Designing a minibinder against Suppressor of RPS4-RLD 1

A tryptophan at the very end of the target chain borders a largely helical site of hydrophobic and polar side chains. The target is a segment of Suppressor of RPS4-RLD 1, from flowering plants, and the binder is a 70-residue minibinder. All structures and binding effects described here are computed, and none has been measured.

Target sequence: MESAISERQELAKLCSCRDWSKAIRVLDSLLAQSCVIQDICNRAFCYSKLELHKHVIRDCDKALQLEPTLLQAYILKESEWW

Starting binder: MLSLEELQIKLAKLLKSNKHPSKKDAKEILKLIEEIEEELAEKDEDFNIFEKQLIEELKKKIKKKYKIKQ

Structure prediction before any mutation:
Amino acid sequence: MESAISERQELAKLCSCRDWSKAIRVLDSLLAQSCVIQDICNRAFCYSKLELHKHVIRDCDKALQLEPTLLQAYILKESEWW
Amino acid sequence: MLSLEELQIKLAKLLKSNKHPSKKDAKEILKLIEEIEEELAEKDEDFNIFEKQLIEELKKKIKKKYKIKQ
């Protein structure tokens, strides 16, 4: 029941604490309110930390459909091979 | 002189095309990252929280794999 601004502050804290599961839940809430490309990529990043590789690729591809030159999405996809 | 947007596009294309980059390509990736960081700093900006962590991890992986000390 917090505003989007409060949820973004919570997101920053959760990422600092490496609570990726809670960070994903906050990002899901933000994405349900508004489709923000950066939130899609941030969720992919959290999925990558949980080693949920299929979810990482899905979110990166979704973001690339909206912005084909998004650097963050390519880095996330390529880092799965390294 | 390449703009910030042009640098980002160039880096994205290089990453997309190189599943197994050579040492030369790996150095170019690091150089492009540094150029982007410099352009952001000129504007008193930086990568966002998630991008910064991802960029730092990528730089570490490349330097370790190819034994680049910078």
């Amino acid at each position: 029941m917090e505003s989007a601004i409060s949820e973004r502050q919570e997101l920053a804290k959760l990422c600092s604490c490496r609570d990726w599961s809670k960070a994903i839940r906050v990002l899901d809430s933000l994405l349900a309110q508004s489709c923000v490309i950066q939130d899609i990529c941030n969720r992919a990043f959290c999925y990558s930390k949980l080693e949920l590789h299929k979810h990482v690729i899905r979110d990166c591809d979704k973001a690339l459909q909206l912005e084909p030159t998004l650097l963050q999405a390519y880095i996330l996809k390529e880092s799965e091979w390294w | 002189m390449l703009s910030l947007e042009e640098l980002q596009i160039k880096l994205a294309k290089l990453l997309k095309s190189n599943k197994h980059p050579s040492k030369k390509d790996a150095k170019e990736i690091l150089k492009l990252i540094e150029e982007i960081e410099e352009e952001l700093a000129e504007k008193d900006e930086d990568f966002n929280i998630f991008e910064k962590q991802l960029i730092e991890e990528l730089k570490k992986k490349i330097k370790k794999k190819y034994k680049i000390k910078q």

In the starting model, the binder's first helix lies against target Thr69, Leu71, Tyr74 and Ile75, while its third helix reaches from target Cys15 and Phe45 to Trp82. Each trial makes one or more mutations in the incumbent, the best binder so far.

1. Suppose someone swaps in I9H/L15R/E51K. Is that an upgrade for binding? No, it is a predicted downgrade. In the incumbent, first-helix Ile9 and Leu15 rest on target Thr69 and Ile75, and third-helix Glu51 meets target Gln72. The variant cannot be placed reliably. Making two hydrophobic contacts polar and reversing a charge could each contribute.

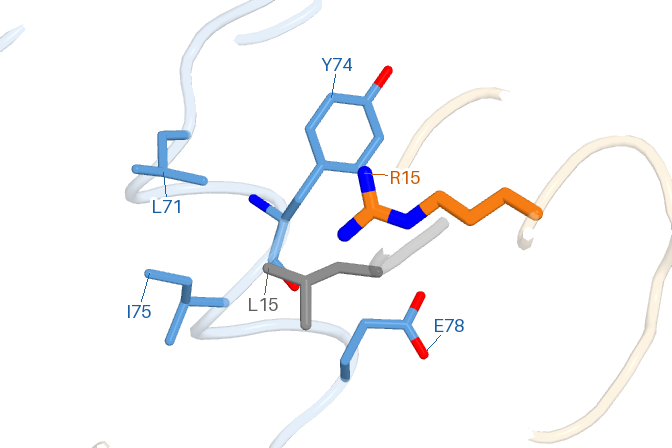
L15R overlaid on the earlier pose, with the old side chain gray, the new one orange, and target Leu71, Tyr74, Ile75 and Glu78 blue. Each close-up shows one of several predicted models, with close polar atoms joined by dashes; the description keeps to bonds found in a majority of the models.

2. What is the call on Q8V/N18K/L54F: keep, cut, or indifferent? Cut; predicted binding worsens. Binder Gln8 and loop residue Asn18 have little or no contact to lose, but third-helix Leu54 nestles among target Phe45, Ile75 and Leu76. No dependable pose emerges. A rigid ring may fit that spot poorly, though L54F is not tested alone.

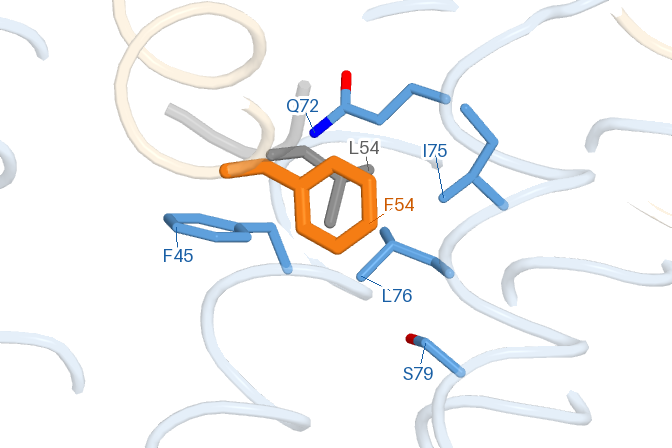
L54F beside target Phe45, Gln72, Ile75, Leu76 and Ser79.

3. If the binder carries F50L/L54R/I62M, does binding get stronger? No, it is expected to weaken. On the incumbent's third helix, Phe50 sits against target Leu11, Cys15, Asn42 and Phe45, and Ile62 touches target Trp82. The variant's placement is uncertain, plausibly because it loses that aromatic ring and puts a charge in Leu54's hydrophobic seat.

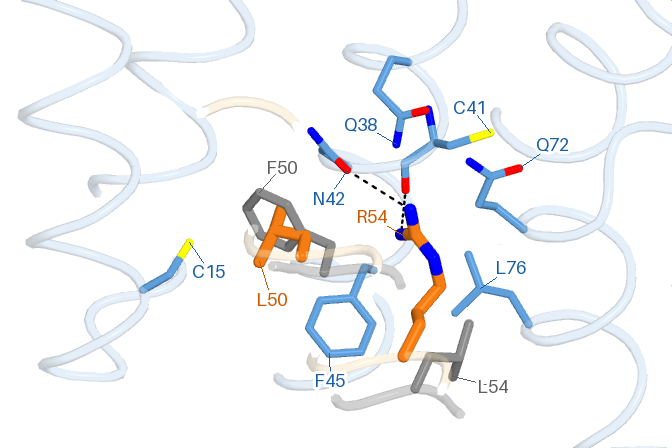
L54R and F50L with target Cys15, Asn42, Phe45, Gln72 and Leu76.

4. Is L15I/F50N/E51R deleterious to binding? Yes, it is predicted to be, so the starting design remains the incumbent. The model finds no convincing bound arrangement. A small, polar asparagine probably cannot cover the surface under binder Phe50, but the changes facing target Ile75 and Gln72 may share the blame.

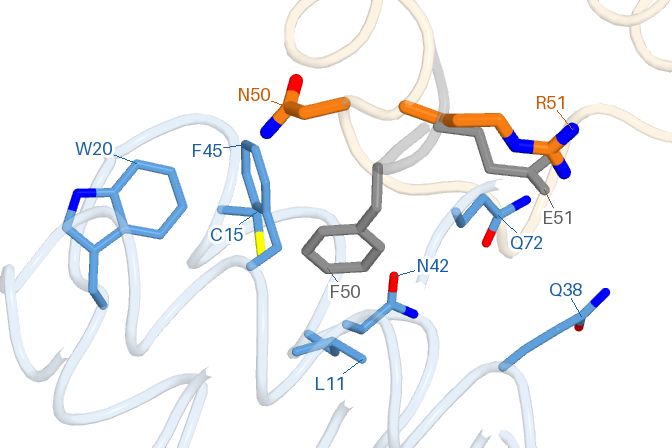
F50N and E51R with target Leu11, Cys15, Asn42, Phe45 and Gln72.

5. Does the K61F variant bind more tightly than the incumbent? Yes, far more tightly by prediction, and it becomes the incumbent. Third-helix Lys61 only grazes target Ser79, whereas phenylalanine lies against target Trp82. Pairing two aromatic side chains likely shelters hydrophobic surface from water. Binder Pro21 leaves that tryptophan, while binder Ala12, Asp46 and Phe50 gain contacts with target Leu71, Ala12 and Cys46, respectively.

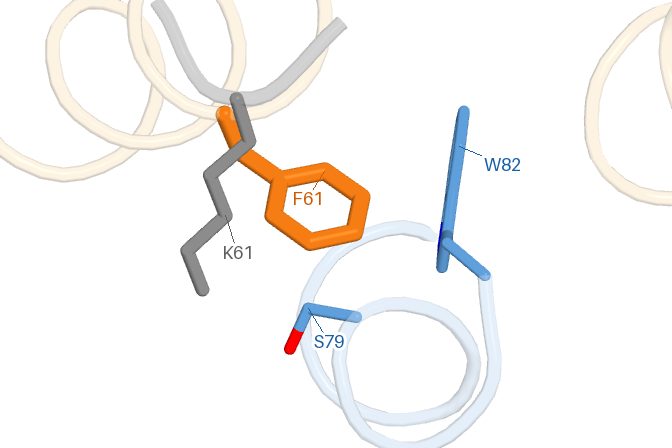
K61F beside target Ser79 and Trp82.

6. Suppose L15M goes in. Is that an upgrade? No, it is a large predicted downgrade. Binder Leu15 now only brushes target Leu71, Ile75 and Glu78, yet with methionine the binder has no trustworthy pose. Such light contacts do not explain so large a loss.

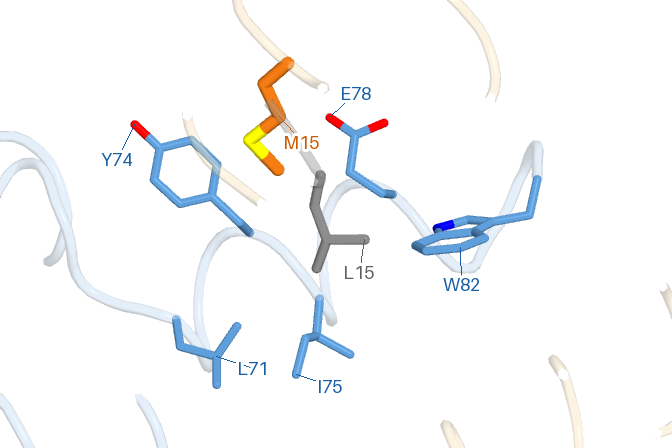
L15M overlaid on the earlier pose, near target Leu71, Tyr74, Ile75, Glu78 and Trp82.

7. Is A12L one to keep, cut, or shrug at? Keep; computed binding improves, and the mutation carries forward. On the first helix, Ala12 touches target Leu71 and Tyr74. Leucine retains both and reaches target Thr69, suggesting there is room for more hydrophobic bulk. Binder Ile9 gives up that threonine, and binder Lys19 gains a hydrogen bond to target Tyr74.

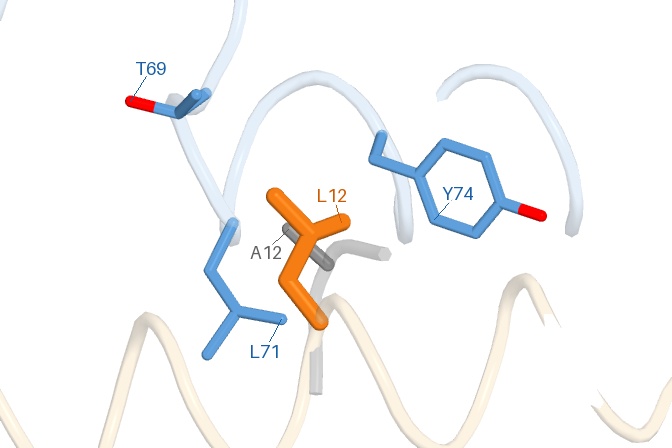
A12L with target Thr69, Leu71 and Tyr74.

8. With K16Y in the binder, does binding strengthen? No, it is predicted to weaken sharply. Both lysine and tyrosine at this first-helix position lean on target Tyr74. However, binder Lys19 loses its hydrogen bond to that residue and its salt bridge to target Glu78, and binder Gln53 leaves target Phe45. The added ring seems to disturb other contacts without finding a new partner.

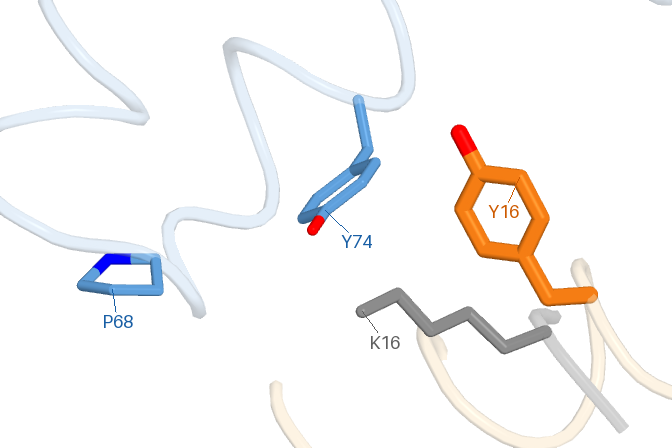
K16Y beside target Pro68 and Tyr74.

9. Does F47P/E51V/E57Q harm binding? Yes, severely, according to the prediction. Binder position 47 loses target Arg8, and Val51 scarcely reaches target Gln72. Binder Glu57 has a salt bridge to target Lys49 and rests on target Phe45, while neutral glutamine merely skims both. Binder Leu58 gains target Trp82, but binder Asp46 leaves target Ala12. Proline may also distort the third helix, so several causes are possible.

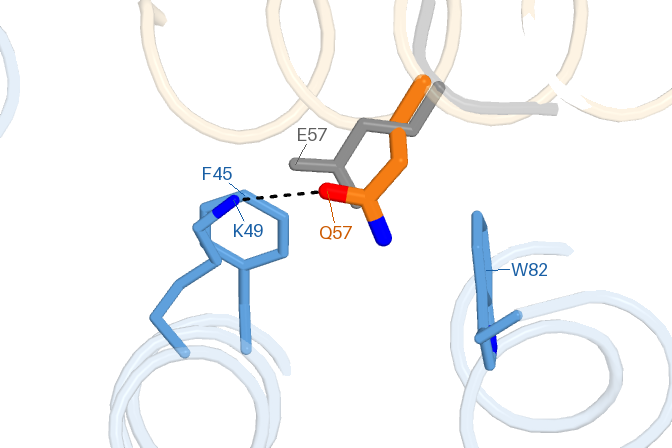
E57Q with target Phe45, Lys49 and Trp82.

10. Does I49A/E57M/L58K hold the target more tightly than the incumbent does? Yes, modelled binding is tighter, and all three mutations are kept. Binder Lys58 preserves leucine's contact with target Ile75, adds target Trp82 and forms a salt bridge with target Glu78. Lysine suits such a spot, having a hydrocarbon stem and a charged tip. Binder Met57 trades target Phe45 and Lys49 for Trp82. These gains apparently outweigh the losses: binder Ala49 retains target Cys15 but not Ala12 or Ser16, and binder Lys19 loses its bonds to target Tyr74 and Glu78.

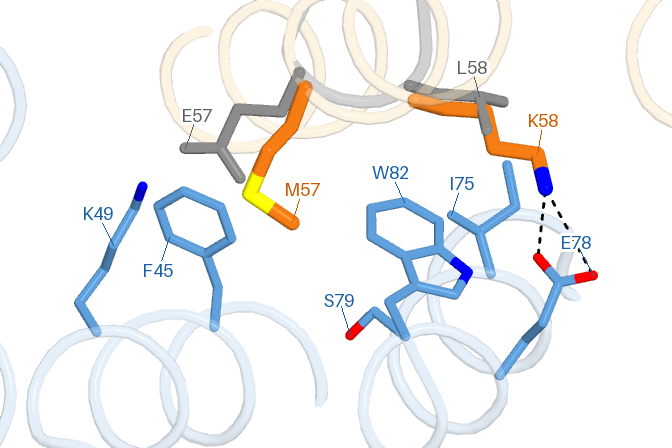
L58K and E57M with target Phe45, Lys49, Ile75, Glu78 and Trp82.

11. Suppose someone introduces K16F/A49L/F50W. Is binding upgraded? No, the prediction is a steep downgrade. In the incumbent, Lys16 meets target Tyr74, Ala49 meets target Cys15, and Phe50 is surrounded by target residues including Cys15, Trp20 and Phe45. With all three enlarged, no reliable complex emerges. Crowding is plausible, although position 49 has already accommodated isoleucine.

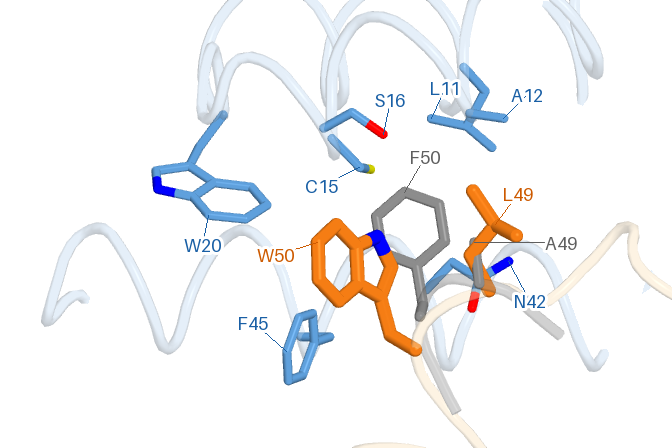
F50W and A49L with target Leu11, Cys15, Trp20, Asn42 and Phe45.

12. What is the verdict on E51Q/L54S/F61G: keep, cut, or indifferent? Cut; predicted binding is much worse. Binder Gln51 still meets target Gln72, but binder Ser54 holds only target Phe45, losing Gln72, Ile75 and Leu76. Binder Gly61 has no side chain to offer target Trp82. The pose shifts, and binder Ala49 and Gln53 leave target Cys15. Lost hydrophobic bulk is the likeliest cause.

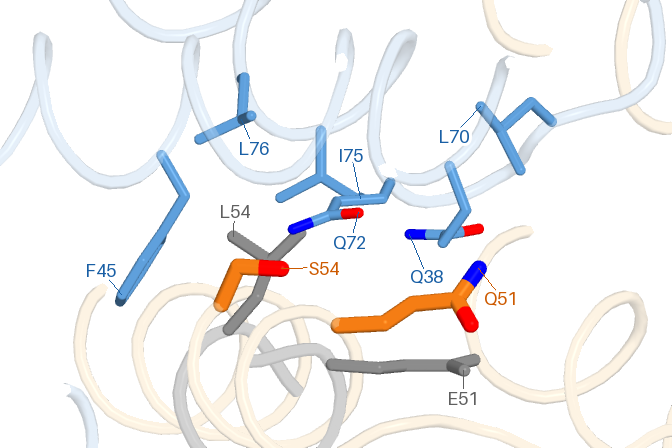
L54S and E51Q with target Phe45, Gln72, Ile75 and Leu76.

13. If the present incumbent carries L15M, does binding get stronger? No, predicted binding stays about the same, and leucine remains. Either side chain rests on target Tyr74 and Ile75, and binder Glu51 gains a hydrogen bond to target Gln72. The contrast with trial 6 suggests that a mutation's effect depends on the surrounding design.

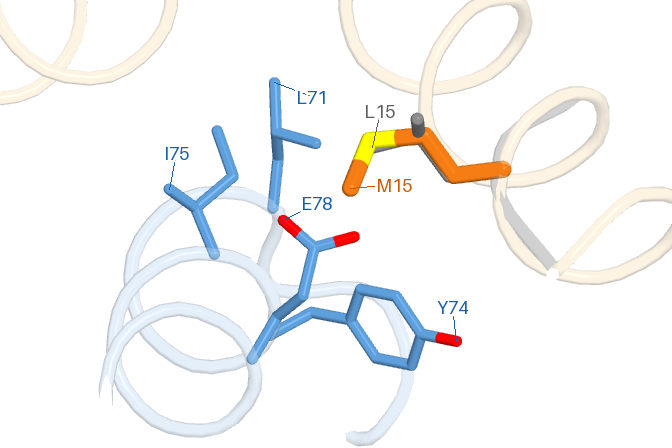
L15M with target Leu71, Tyr74, Ile75 and Glu78.

14. Is K19R/L54R/F61H deleterious? Yes, the computed loss is large. The binder's loop residue Lys19 hardly reaches target Tyr74, but its Leu54 and Phe61 engage the target's Phe45 patch and Trp82. The variant has no well-defined placement, probably because a charge and a smaller, more polar ring replace hydrophobic contacts.

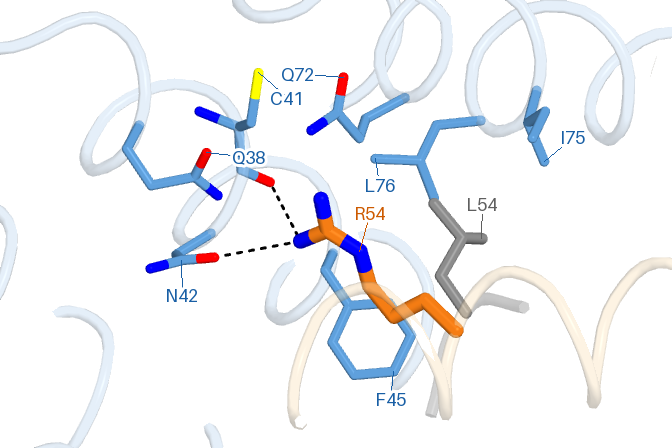
L54R with target Asn42, Phe45, Gln72, Ile75 and Leu76.

15. Does the D46E/F47E/I55M variant bind more tightly than the incumbent? Yes, it is predicted to, and it takes over. On the third helix, the longer Glu46 settles against target Gln9 and Ala12, which aspartate only brushes. Binder Glu47 loses phenylalanine's contact with target Gln38, and binder Met55, like isoleucine, just grazes target Leu71 and Ile75. Binder Glu51 gains a hydrogen bond to target Gln72, though that bond brings no clear benefit in trial 13. The extra reach at position 46 may help, but it is not isolated.

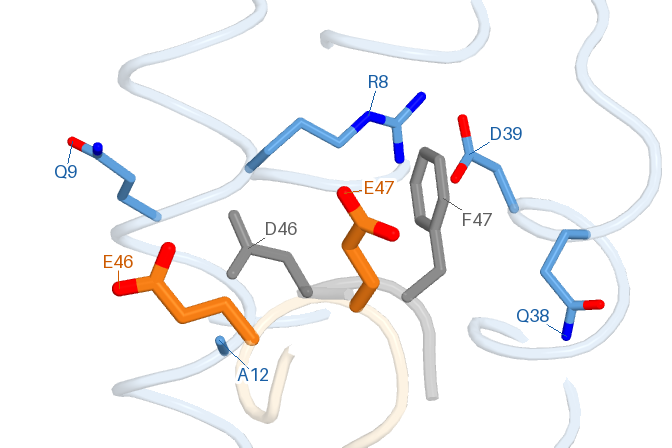
D46E and F47E with target Arg8, Gln9, Ala12, Gln38 and Asp39.

16. Suppose E51R is swapped in alone. Is that an upgrade? No, it is a major predicted downgrade, and the incumbent stands. Binder Glu51 lies against target Gln72 and hydrogen-bonds to it, while the arginine variant cannot be positioned with confidence. A longer, positive side chain seems to fit badly here, consistent with trials 1 and 4.

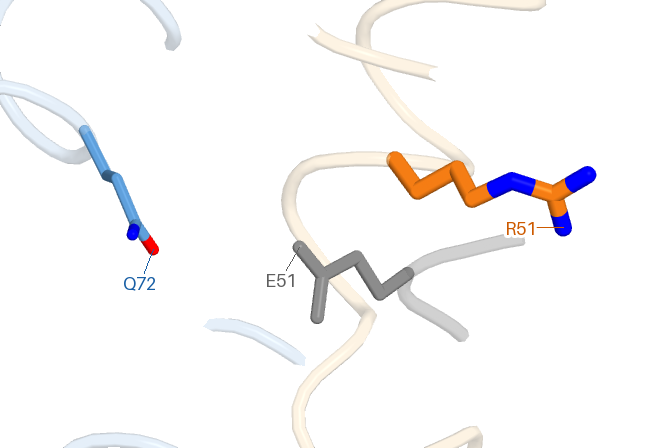
E51R beside target Gln72.

The best design overall comes from trial 15 and carries A12L/D46E/F47E/I49A/I55M/E57M/L58K/K61F. It is predicted to bind far better than the start, with a confidently modelled interface.

Final binder: MLSLEELQIKLLKLLKSNKHPSKKDAKEILKLIEEIEEELAEKDEEENAFEKQLMEMKKKFIKKKYKIKQ

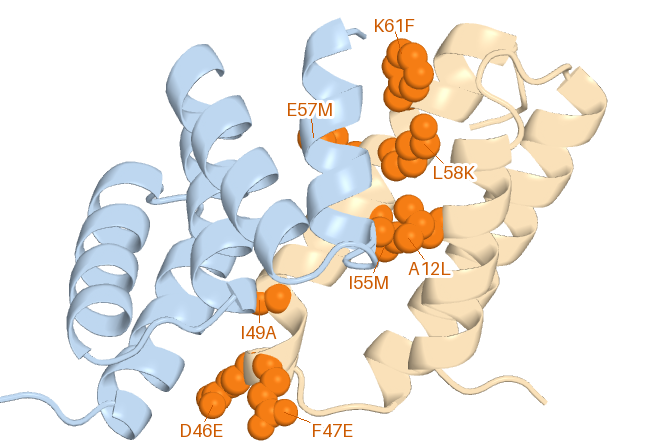
The whole final complex, with the target pale blue, the binder pale orange, and side chains that differ from the start as orange spheres.

What does this target want from a binder? The predictions favor hydrophobic cover for target Trp82. Binder Phe61 has the clearest support, while Met57 and Lys58 join it as part of a group, the lysine also pairing with target Glu78. Along the same helix, the favored design has Phe50 against target Leu11, Cys15 and Phe45, Leu54 between target Phe45 and Ile75, and Glu46 against target Gln9 and Ala12. Binder Glu51 and Gln53 supply hydrogen bonds to target Gln72 and the backbone of target Cys15. On the first helix, leucines at 11, 12 and 15 cover the target's stretch from Thr69 to Ile75, with leucine preferred to alanine at 12.

The predictions argue directly against arginine at binder position 51 and tyrosine at 16, and methionine at 15 is neutral at best. They also disfavor replacing binder Phe50, making position 54 charged, small or aromatic, and shrinking Phe61, although those warnings rest on combined mutations.